The target is a protein containing an ATP-cone domain, and the sequence used here may be only one domain of it. Its binding site is a mostly helical surface that mixes charged and hydrophobic side chains. The binder is a 124-residue nanobody.

Target sequence: MPKTVIKKDGRKEPFIKEKIVVSAVKSGASVEVARDIAEKIEEHPKDEIKTLWIRKQVSDELKLHNPDWLKRWYSYDKNVKRLHKYGY

Starting nanobody: QVKLEESGGGLVQAGGSLRLSCAASERDLRFSPMAWFRQAPGAEREFVAVISGLTGATYYADSVKGRFTISRDNAKVTVYLQMNNLKREDTAVYFCAVGEGGGYYPSDSDYDYWGQGTQVTVSS

This is the structural model for those sequences.
């Protein structure tokens, strides 16, 4: 179960499942799909996981469900990260 | 090196069934999407189906919906393709593929590792 996320620059932060849920819902995913994605990521056996790996998992899952969710995910991630450090 | 090893192909009569298997050599790939593609003689390679390693979500090409089922065994890092009600137009070499990038399931350019292929021949 992940406890720590390794950011692109090597910094370590706490793993917070709810960041994944909120980001996916804001991208248009249903709460059910967003929670399933986050729960499956939380089931990862390692204590530390990379933020880039989390992003890959979310983007792959959103694409499988709805390409429009993926478009909003990339737009949301780009805009939110520019304005404040939110999500992974 | 990642190796993908397909099996289960063969000759089958129209209306019949086959089950393809593809095993990945690396356990780190159990979270990666795994897909099947196929290539008929003289045609471009086309997407068949993909399954998520994370959630098990699936997506199928329109030509196989309702007839083919993709599934996976995460413990073995193995993907399967159950093919029912086979038609002559399903005759092709079937390839297993695994994506580690932002895998766009219709595009074969987004898959990083490929098997050698297994022949499926559907006779009338």
């Amino acid at each position: 179960m992940p406890k720590t996320v390794i950011k692109k620059d090597g910094r370590k932060e706490p793993f917070i499942k709810e960041k994944i849920v909120v980001s996916a819902v804001k991208s248009g995913a249903s709460v059910e799909v967003a929670r399933d994605i986050a729960e499956k990521i939380e089931e990862h056996p390692k204590d530390e996981i990379k933020t880039l790996w989390i992003r890959k998992q979310v983007s792959d899952e959103l694409k499988l469900h709805n390409p429009d969710w993926l478009k909003r995910w990339y737009s949301y991630d780009k805009n939110v990260k520019r304005l404040h450090k939110y999500g992974y | 090196q990642v190796k993908l090893e397909e099996s289960g192909g063969g000759l089958v009569q129209a209306g019949g069934s086959l089950r393809l298997s593809c095993a990945a050599s690396e356990r780190d790939l159990r979270f990666s999407p795994m897909a099947w593609f196929r290539q008929a003689p003289g045609a471009e390679r086309e997407f068949v189906a993909v399954i998520s390693g994370l959630t098990g979500a699936t997506y199928y090409a329109d030509s196989v919906k309702g007839r083919f089922t993709i599934s996976r065994d995460n413990a073995k890092v193995t993907v399967y393709l159950q093919m029912n009600n086979l038609k002559r137009e399903d005759t092709a070499v079937y390839f297993c593929a695994v994506g580690e990038g932002g895998g766009y399931y219709p595009s074969d350019s987004d898959y990083d590792y490929w098997g050698q292929g297994t022949q499926v021949t559907v006779s009338s």

Residues are numbered sequentially along each chain, without an antibody numbering scheme, and all mutations are in the binder. Every structure and binding outcome described here comes from computation, and nothing has been measured.

In the starting model, binder F31 in CDR1 rests against target H44, P45 and W53. In CDR2, S52 and T55 hydrogen bond to target E61, while L54 lies against target K40, I41 and E61. CDR3 reaches target K63, L64 and L70. Each round mutates the running best, initially this design, and is compared with it.

Round 1 combines P33F in CDR1, S52L and L54V in CDR2, and Y105F in CDR3, and predicted binding is sharply reduced. No reliable pose emerges, so the new contacts are unknown. Leucine cannot supply the hydroxyl that S52 offers target E61, and valine has less reach than L54 toward target K40 and I41. Either could contribute, but the four mutations cannot be separated, and all are discarded.

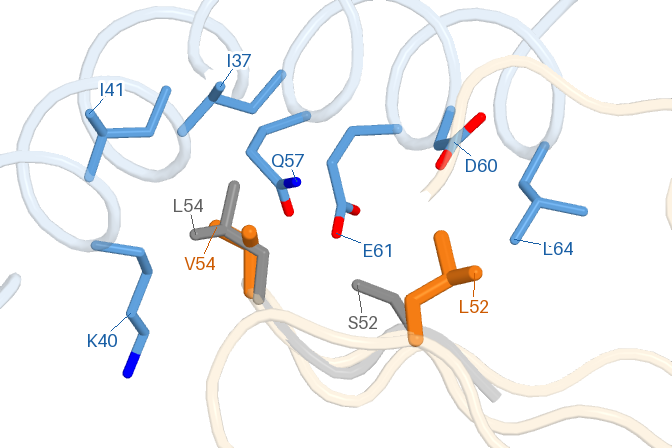
Binder mutations L54V and S52L near target K40, I41 and E61, with old side chains in gray, new ones in orange and target residues in blue. These views use one predicted model apiece and draw its polar contacts as dashes; only those that persist from model to model count as bonds in the text.

Round 2 tests P33L alone, and the modelled interface improves. The proline grazes target K56 and D60, whereas the leucine lightly contacts D60 and L64. Binder G102 also gains a backbone hydrogen bond to target D60. With so little direct contact, the benefit may come partly from neighbouring loops settling differently once the rigid proline is gone. This variant becomes the running best.

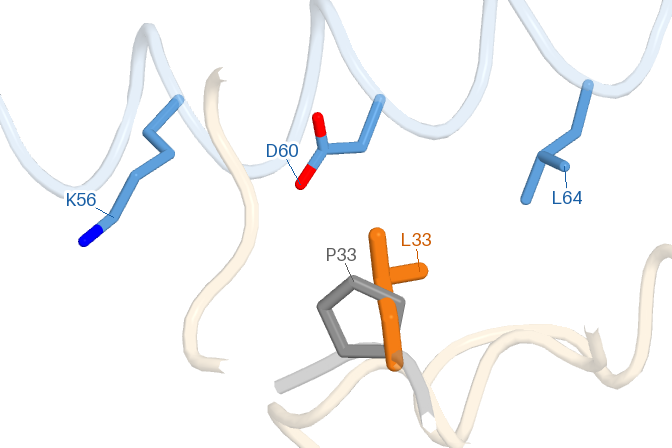
P33L with target K56, D60 and L64.

In round 3, T55Y and T58I in CDR2 are made with G101S in CDR3, and computed binding goes down steeply. The variant cannot be placed on the target with confidence. Binder T58 and G101 had only marginal contacts, while T55 lay against target I37 and hydrogen bonded to E61. A bulky ring there is a plausible cause, though this round does not isolate it. The running best stands.

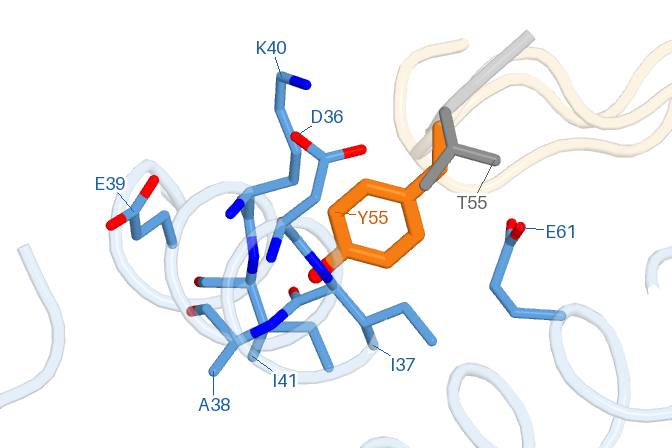
T55Y, laid onto the earlier design's pose, near target D36, I37, K40 and E61.

Round 4 introduces F31Y, G53A and E100V, a set predicted to stabilize the complex. Binder Y31 keeps the aromatic contact with target H44 and W53 and the backbone hydrogen bond to Q57, but leaves P45. Where G53 had no consistent contact, A53 forms a backbone hydrogen bond to target E61. V100 gives up the glutamate's salt bridge to target K56, so that ion pair appears dispensable.

Elsewhere, binder V50 meets target L64, and L54 gains backbone hydrogen bonds to target K40 and E61. Binder T55 loses target I37, and G102 loses its bond to target D60. A better seated CDR2 may explain the gain, but no single mutation can be credited. All three are carried forward.

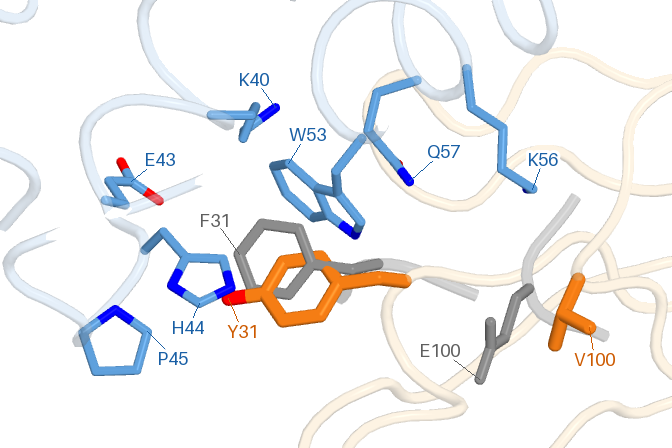
F31Y and E100V with target H44, P45, W53 and K56.

With G56K in CDR2 and G102F in CDR3, round 5 improves predicted binding. Binder residue 56 only brushes target E61 as either glycine or lysine. G102 likewise only skimmed target K56 and K63, but F102 lies against R55, K56 and S59. An aromatic ring can cover the aliphatic stems of arginine and lysine, making it the likelier contributor, although it is not tested alone. Binder L54 adds contact with target Q57 and loses its backbone bond to K40. Both mutations join the running best.

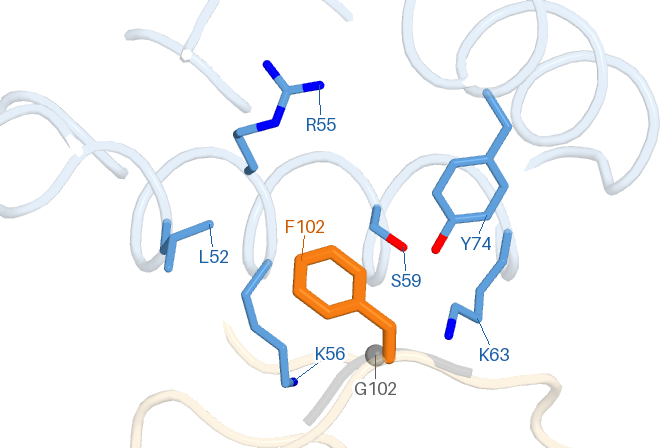
G102F with target R55, K56 and S59.

Round 6 applies S52R, T55R and G101W, and the modelled interface deteriorates severely, leaving no trustworthy pose. Beforehand, binder S52 and T55 both hydrogen bond to target E61, T55 also bonds to H65, and G101 just reaches target K56. Arginine might seem a natural partner for glutamate, but these small residues probably occupy spaces too tight for it. The tryptophan may add crowding of its own. None is kept.

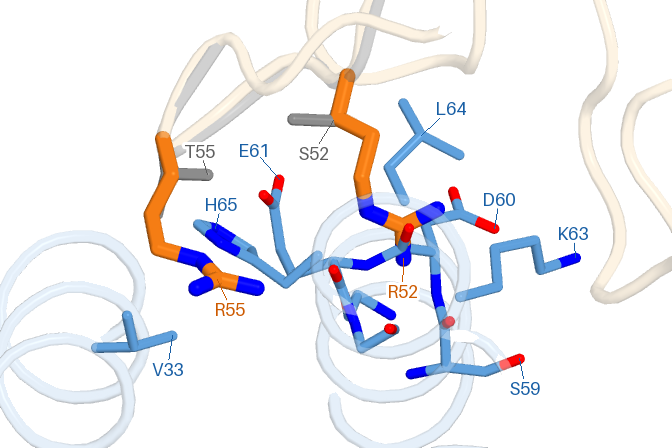
T55R and S52R, laid onto the earlier design's pose, near target E61, L64 and H65.

Y104D, in round 7, leaves predicted binding essentially unchanged. By this stage the CDR3 tyrosine makes only glancing contact with target K63, and the aspartate does the same without forming a salt bridge. The position seems too peripheral for ring or charge to matter, and the mutation is not adopted.

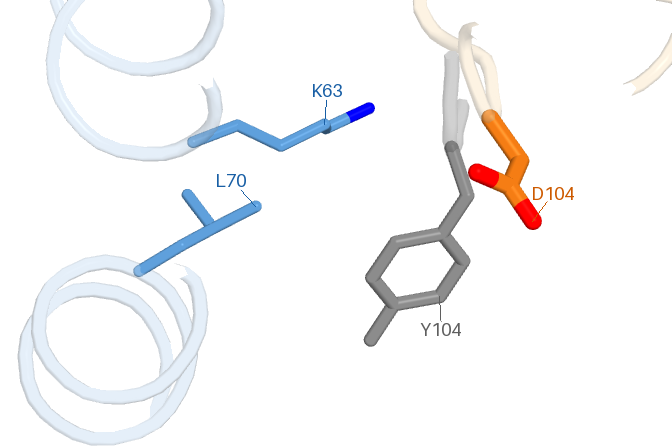
Y104D with target K63 and L70.

Round 8 brings together V50R, S52P, F102I and Y105L, which are predicted to destabilize the complex greatly. No dependable pose is available to show why. The set places a charge where binder V50 met target L64 and removes the S52 hydroxyl that bonded to target E61. It also takes away the rings lying on target R55, K56 and S59 and on K63 and L64. Any of these could be responsible, and the running best is retained.

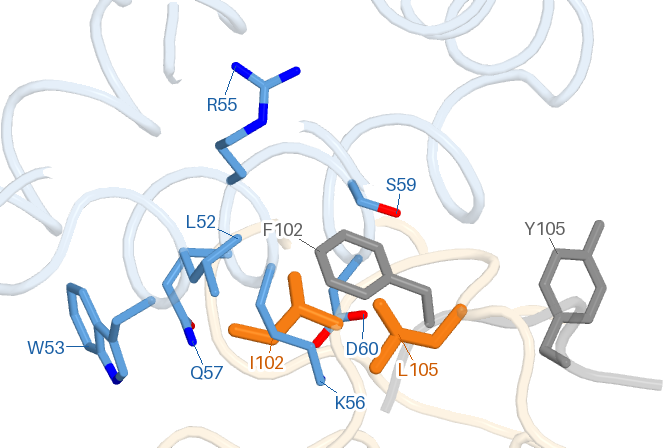
F102I and Y105L, laid onto the earlier design's pose, near target R55, K56, S59 and D60.

Round 9 makes G99Q in CDR3, and computed binding holds about level. The glutamine preserves the glycine's backbone hydrogen bond to target K56 and adds a hydrogen bond to K63. A bond to a flexible lysine may do little more than replace one to water, which could explain the lack of benefit. The mutation is set aside.

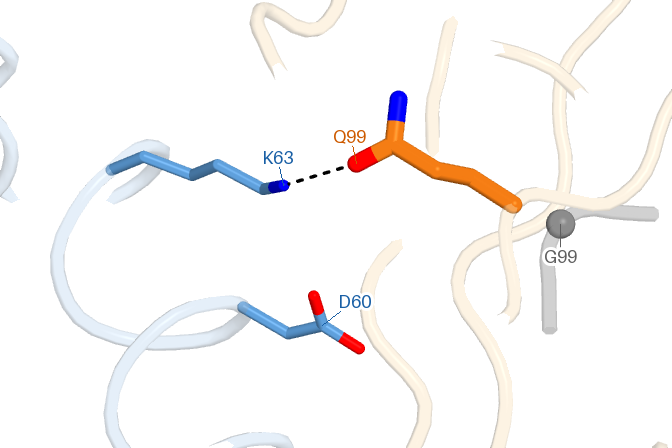
G99Q with target D60 and K63.

In round 10, R30Q, G99Q, Y104D and Y105F are combined, and the modelled interface improves. Binder Q99 again bonds to target K63, and F105 covers K63 and L64 as the tyrosine did. D104 has no persistent target contact, nor does CDR1 residue 30 before or after mutation. Since G99Q and Y104D were each neutral alone, the gain may come from the other two or from the combination; the contacts do not settle it. All four enter the running best.

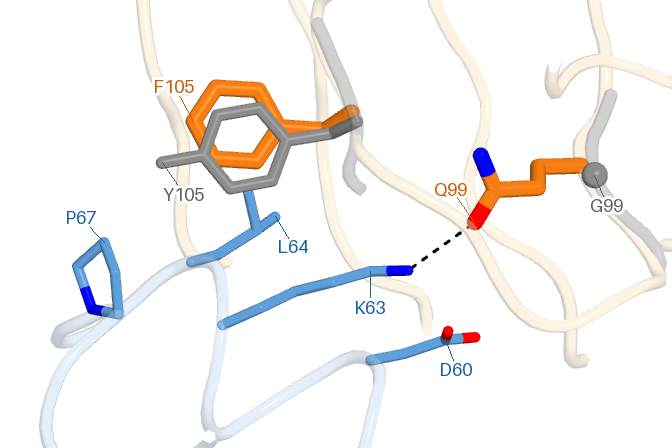
Y105F and G99Q with target D60, K63 and L64.

Round 11 tests A53S, with no appreciable change in predicted binding. The alanine now only grazes target E61, and the serine hydrogen bonds to target Q57. Either small side chain appears to fit, and the new polar contact brings no clear return. A53 stays.

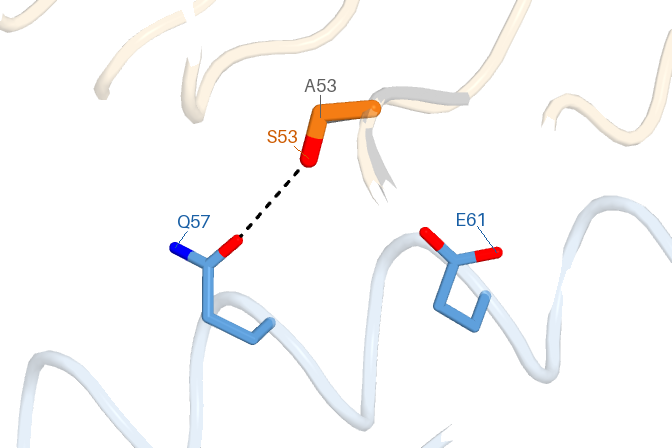
A53S with target Q57 and E61.

Round 12 combines S32N, V100T and F105Y, and computed binding remains about the same. Binder N32 comes just within reach of target K56 and D60, where serine had no lasting contact. T100, like valine, skims target K56. Y105 covers target K63 and L64 as phenylalanine does, suggesting that the ring matters more than the hydroxyl. Binder F102 loses a contact with target Y88 that it has in the running best, at no evident cost. The set is not carried forward.

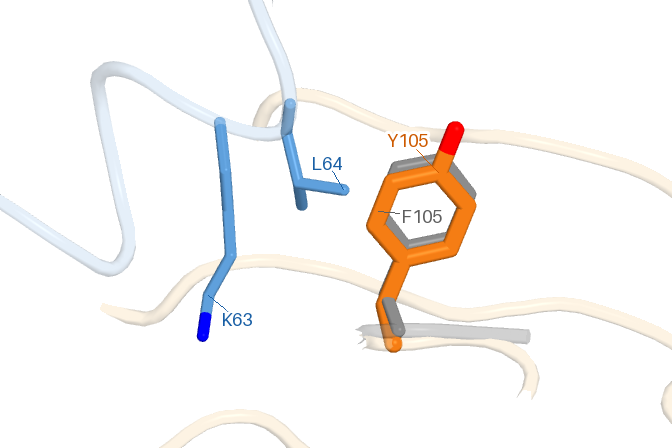
F105Y with target K63 and L64.

L54T, the sole mutation of round 13, reduces predicted binding. The leucine spans target K40, I41, Q57 and E61. Threonine keeps K40 and E61, including the backbone bond to E61, and hydrogen bonds to Q57, but no longer reaches I41. The polar bond apparently does not compensate for lost hydrophobic contact. Binder F102 also parts from target Y88, though the same loss accompanied a neutral result in round 12. L54 is retained.

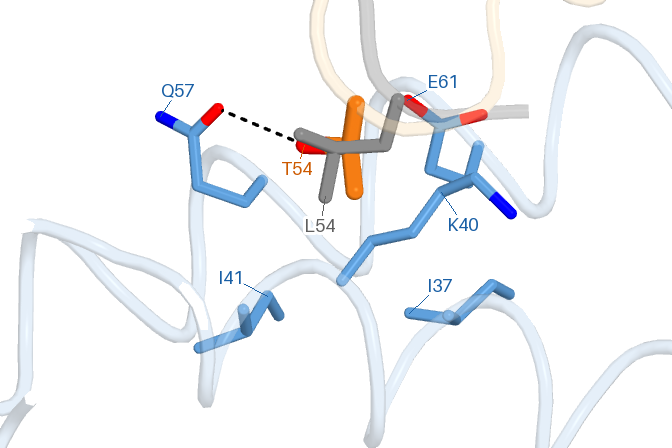
L54T with target K40, I41, Q57 and E61.

In round 14, S52G is predicted to destabilize the complex. Glycine cannot make the serine's hydrogen bond to target E61 and sits only loosely beside E61 and L64. The contact between binder F102 and target Y88 is again absent. This single mutation supports a role for the hydroxyl, which every other substitution tried at position 52 also removed, although added flexibility may contribute. The serine stays.

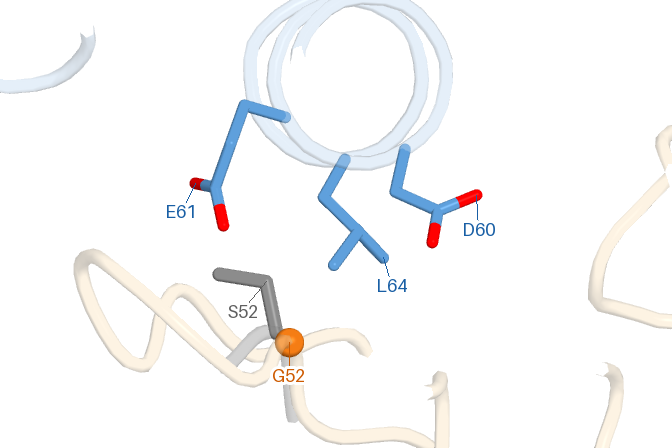
S52G with target D60, E61 and L64.

Round 15 makes Y31E, and computed binding goes down. The glutamate hydrogen bonds to target H44 and W53, still lies against W53 and keeps the backbone bond to Q57. It loses the tyrosine's packing against H44, however, and binder F102 leaves target Y88. This ring-lined patch seems to prefer a broad aromatic surface to a charged group that is costly to desolvate. Y31 is kept.

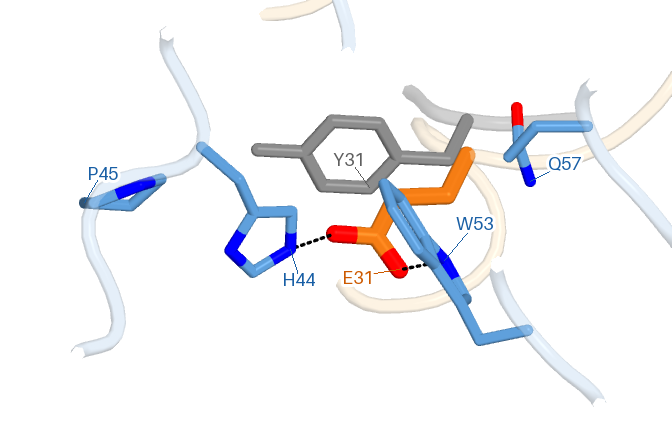
Y31E with target H44, P45, W53 and Q57.

Round 16 tests T55Y alone, and the modelled interface deteriorates sharply. The tyrosine contacts target D36, E61 and H65 and retains the backbone bond to E61. It loses the threonine's side-chain hydrogen bonds to E61 and H65 and its contact with I37, while binder A57 parts from target H65. A short hydroxyl-bearing residue appears to fit here in a way the long phenol cannot, which may also account for round 3. The mutation is rejected.

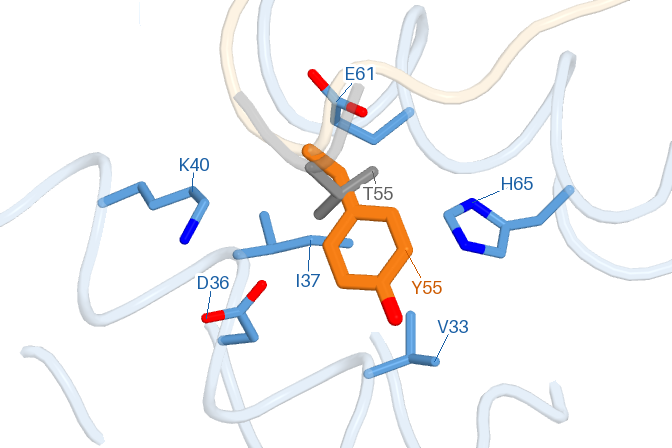
T55Y with target D36, I37, E61 and H65.

The best design overall is the one from round 10, carrying R30Q, F31Y, P33L, G53A, G56K, G99Q, E100V, G102F, Y104D and Y105F. Its interface is confidently modelled, and its predicted binding is greatly improved over the start.

Final nanobody: QVKLEESGGGLVQAGGSLRLSCAASERDLQYSLMAWFRQAPGAEREFVAVISALTKATYYADSVKGRFTISRDNAKVTVYLQMNNLKREDTAVYFCAVQVGFGDFPSDSDYDYWGQGTQVTVSS

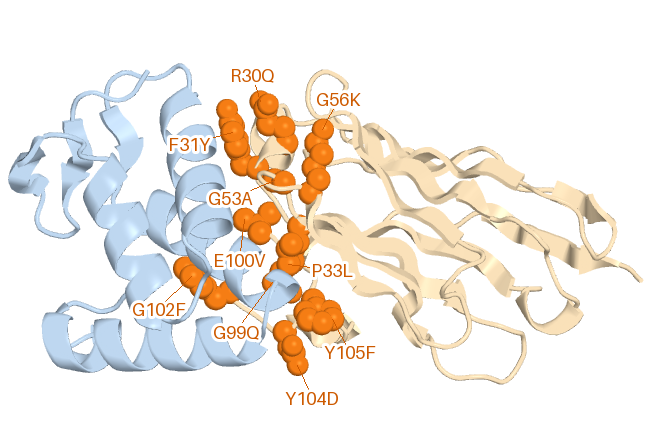
The whole final complex, with the target in pale blue, the binder in pale orange and side chains that differ from the start as orange spheres.

For this target, the predictions favor a CDR2 built around target E61, with small hydroxyl-bearing residues at binder positions 52 and 55 and a leucine at 54 that reaches target I41. They favor an aromatic residue at binder position 31 against target H44 and W53, and leucine at 33, which in the final model joins binder V50 and A57 around target L64. In CDR3 they support, on less direct evidence, phenylalanine at 102 over target R55, K56 and S59, and phenylalanine or tyrosine at 105 over target K63 and L64. Binder positions 32, 53, 99, 100 and 104 appear tolerant of the substitutions tried.

The predictions argue against bulk at binder position 55, loss of the hydroxyl at 52, a shorter polar residue at 54 and an acidic one at 31. Although the site is rich in charge, extra hydrogen bonds alone bring no computed gain, and those obtained at the expense of hydrophobic or aromatic contact accompany weaker predicted binding.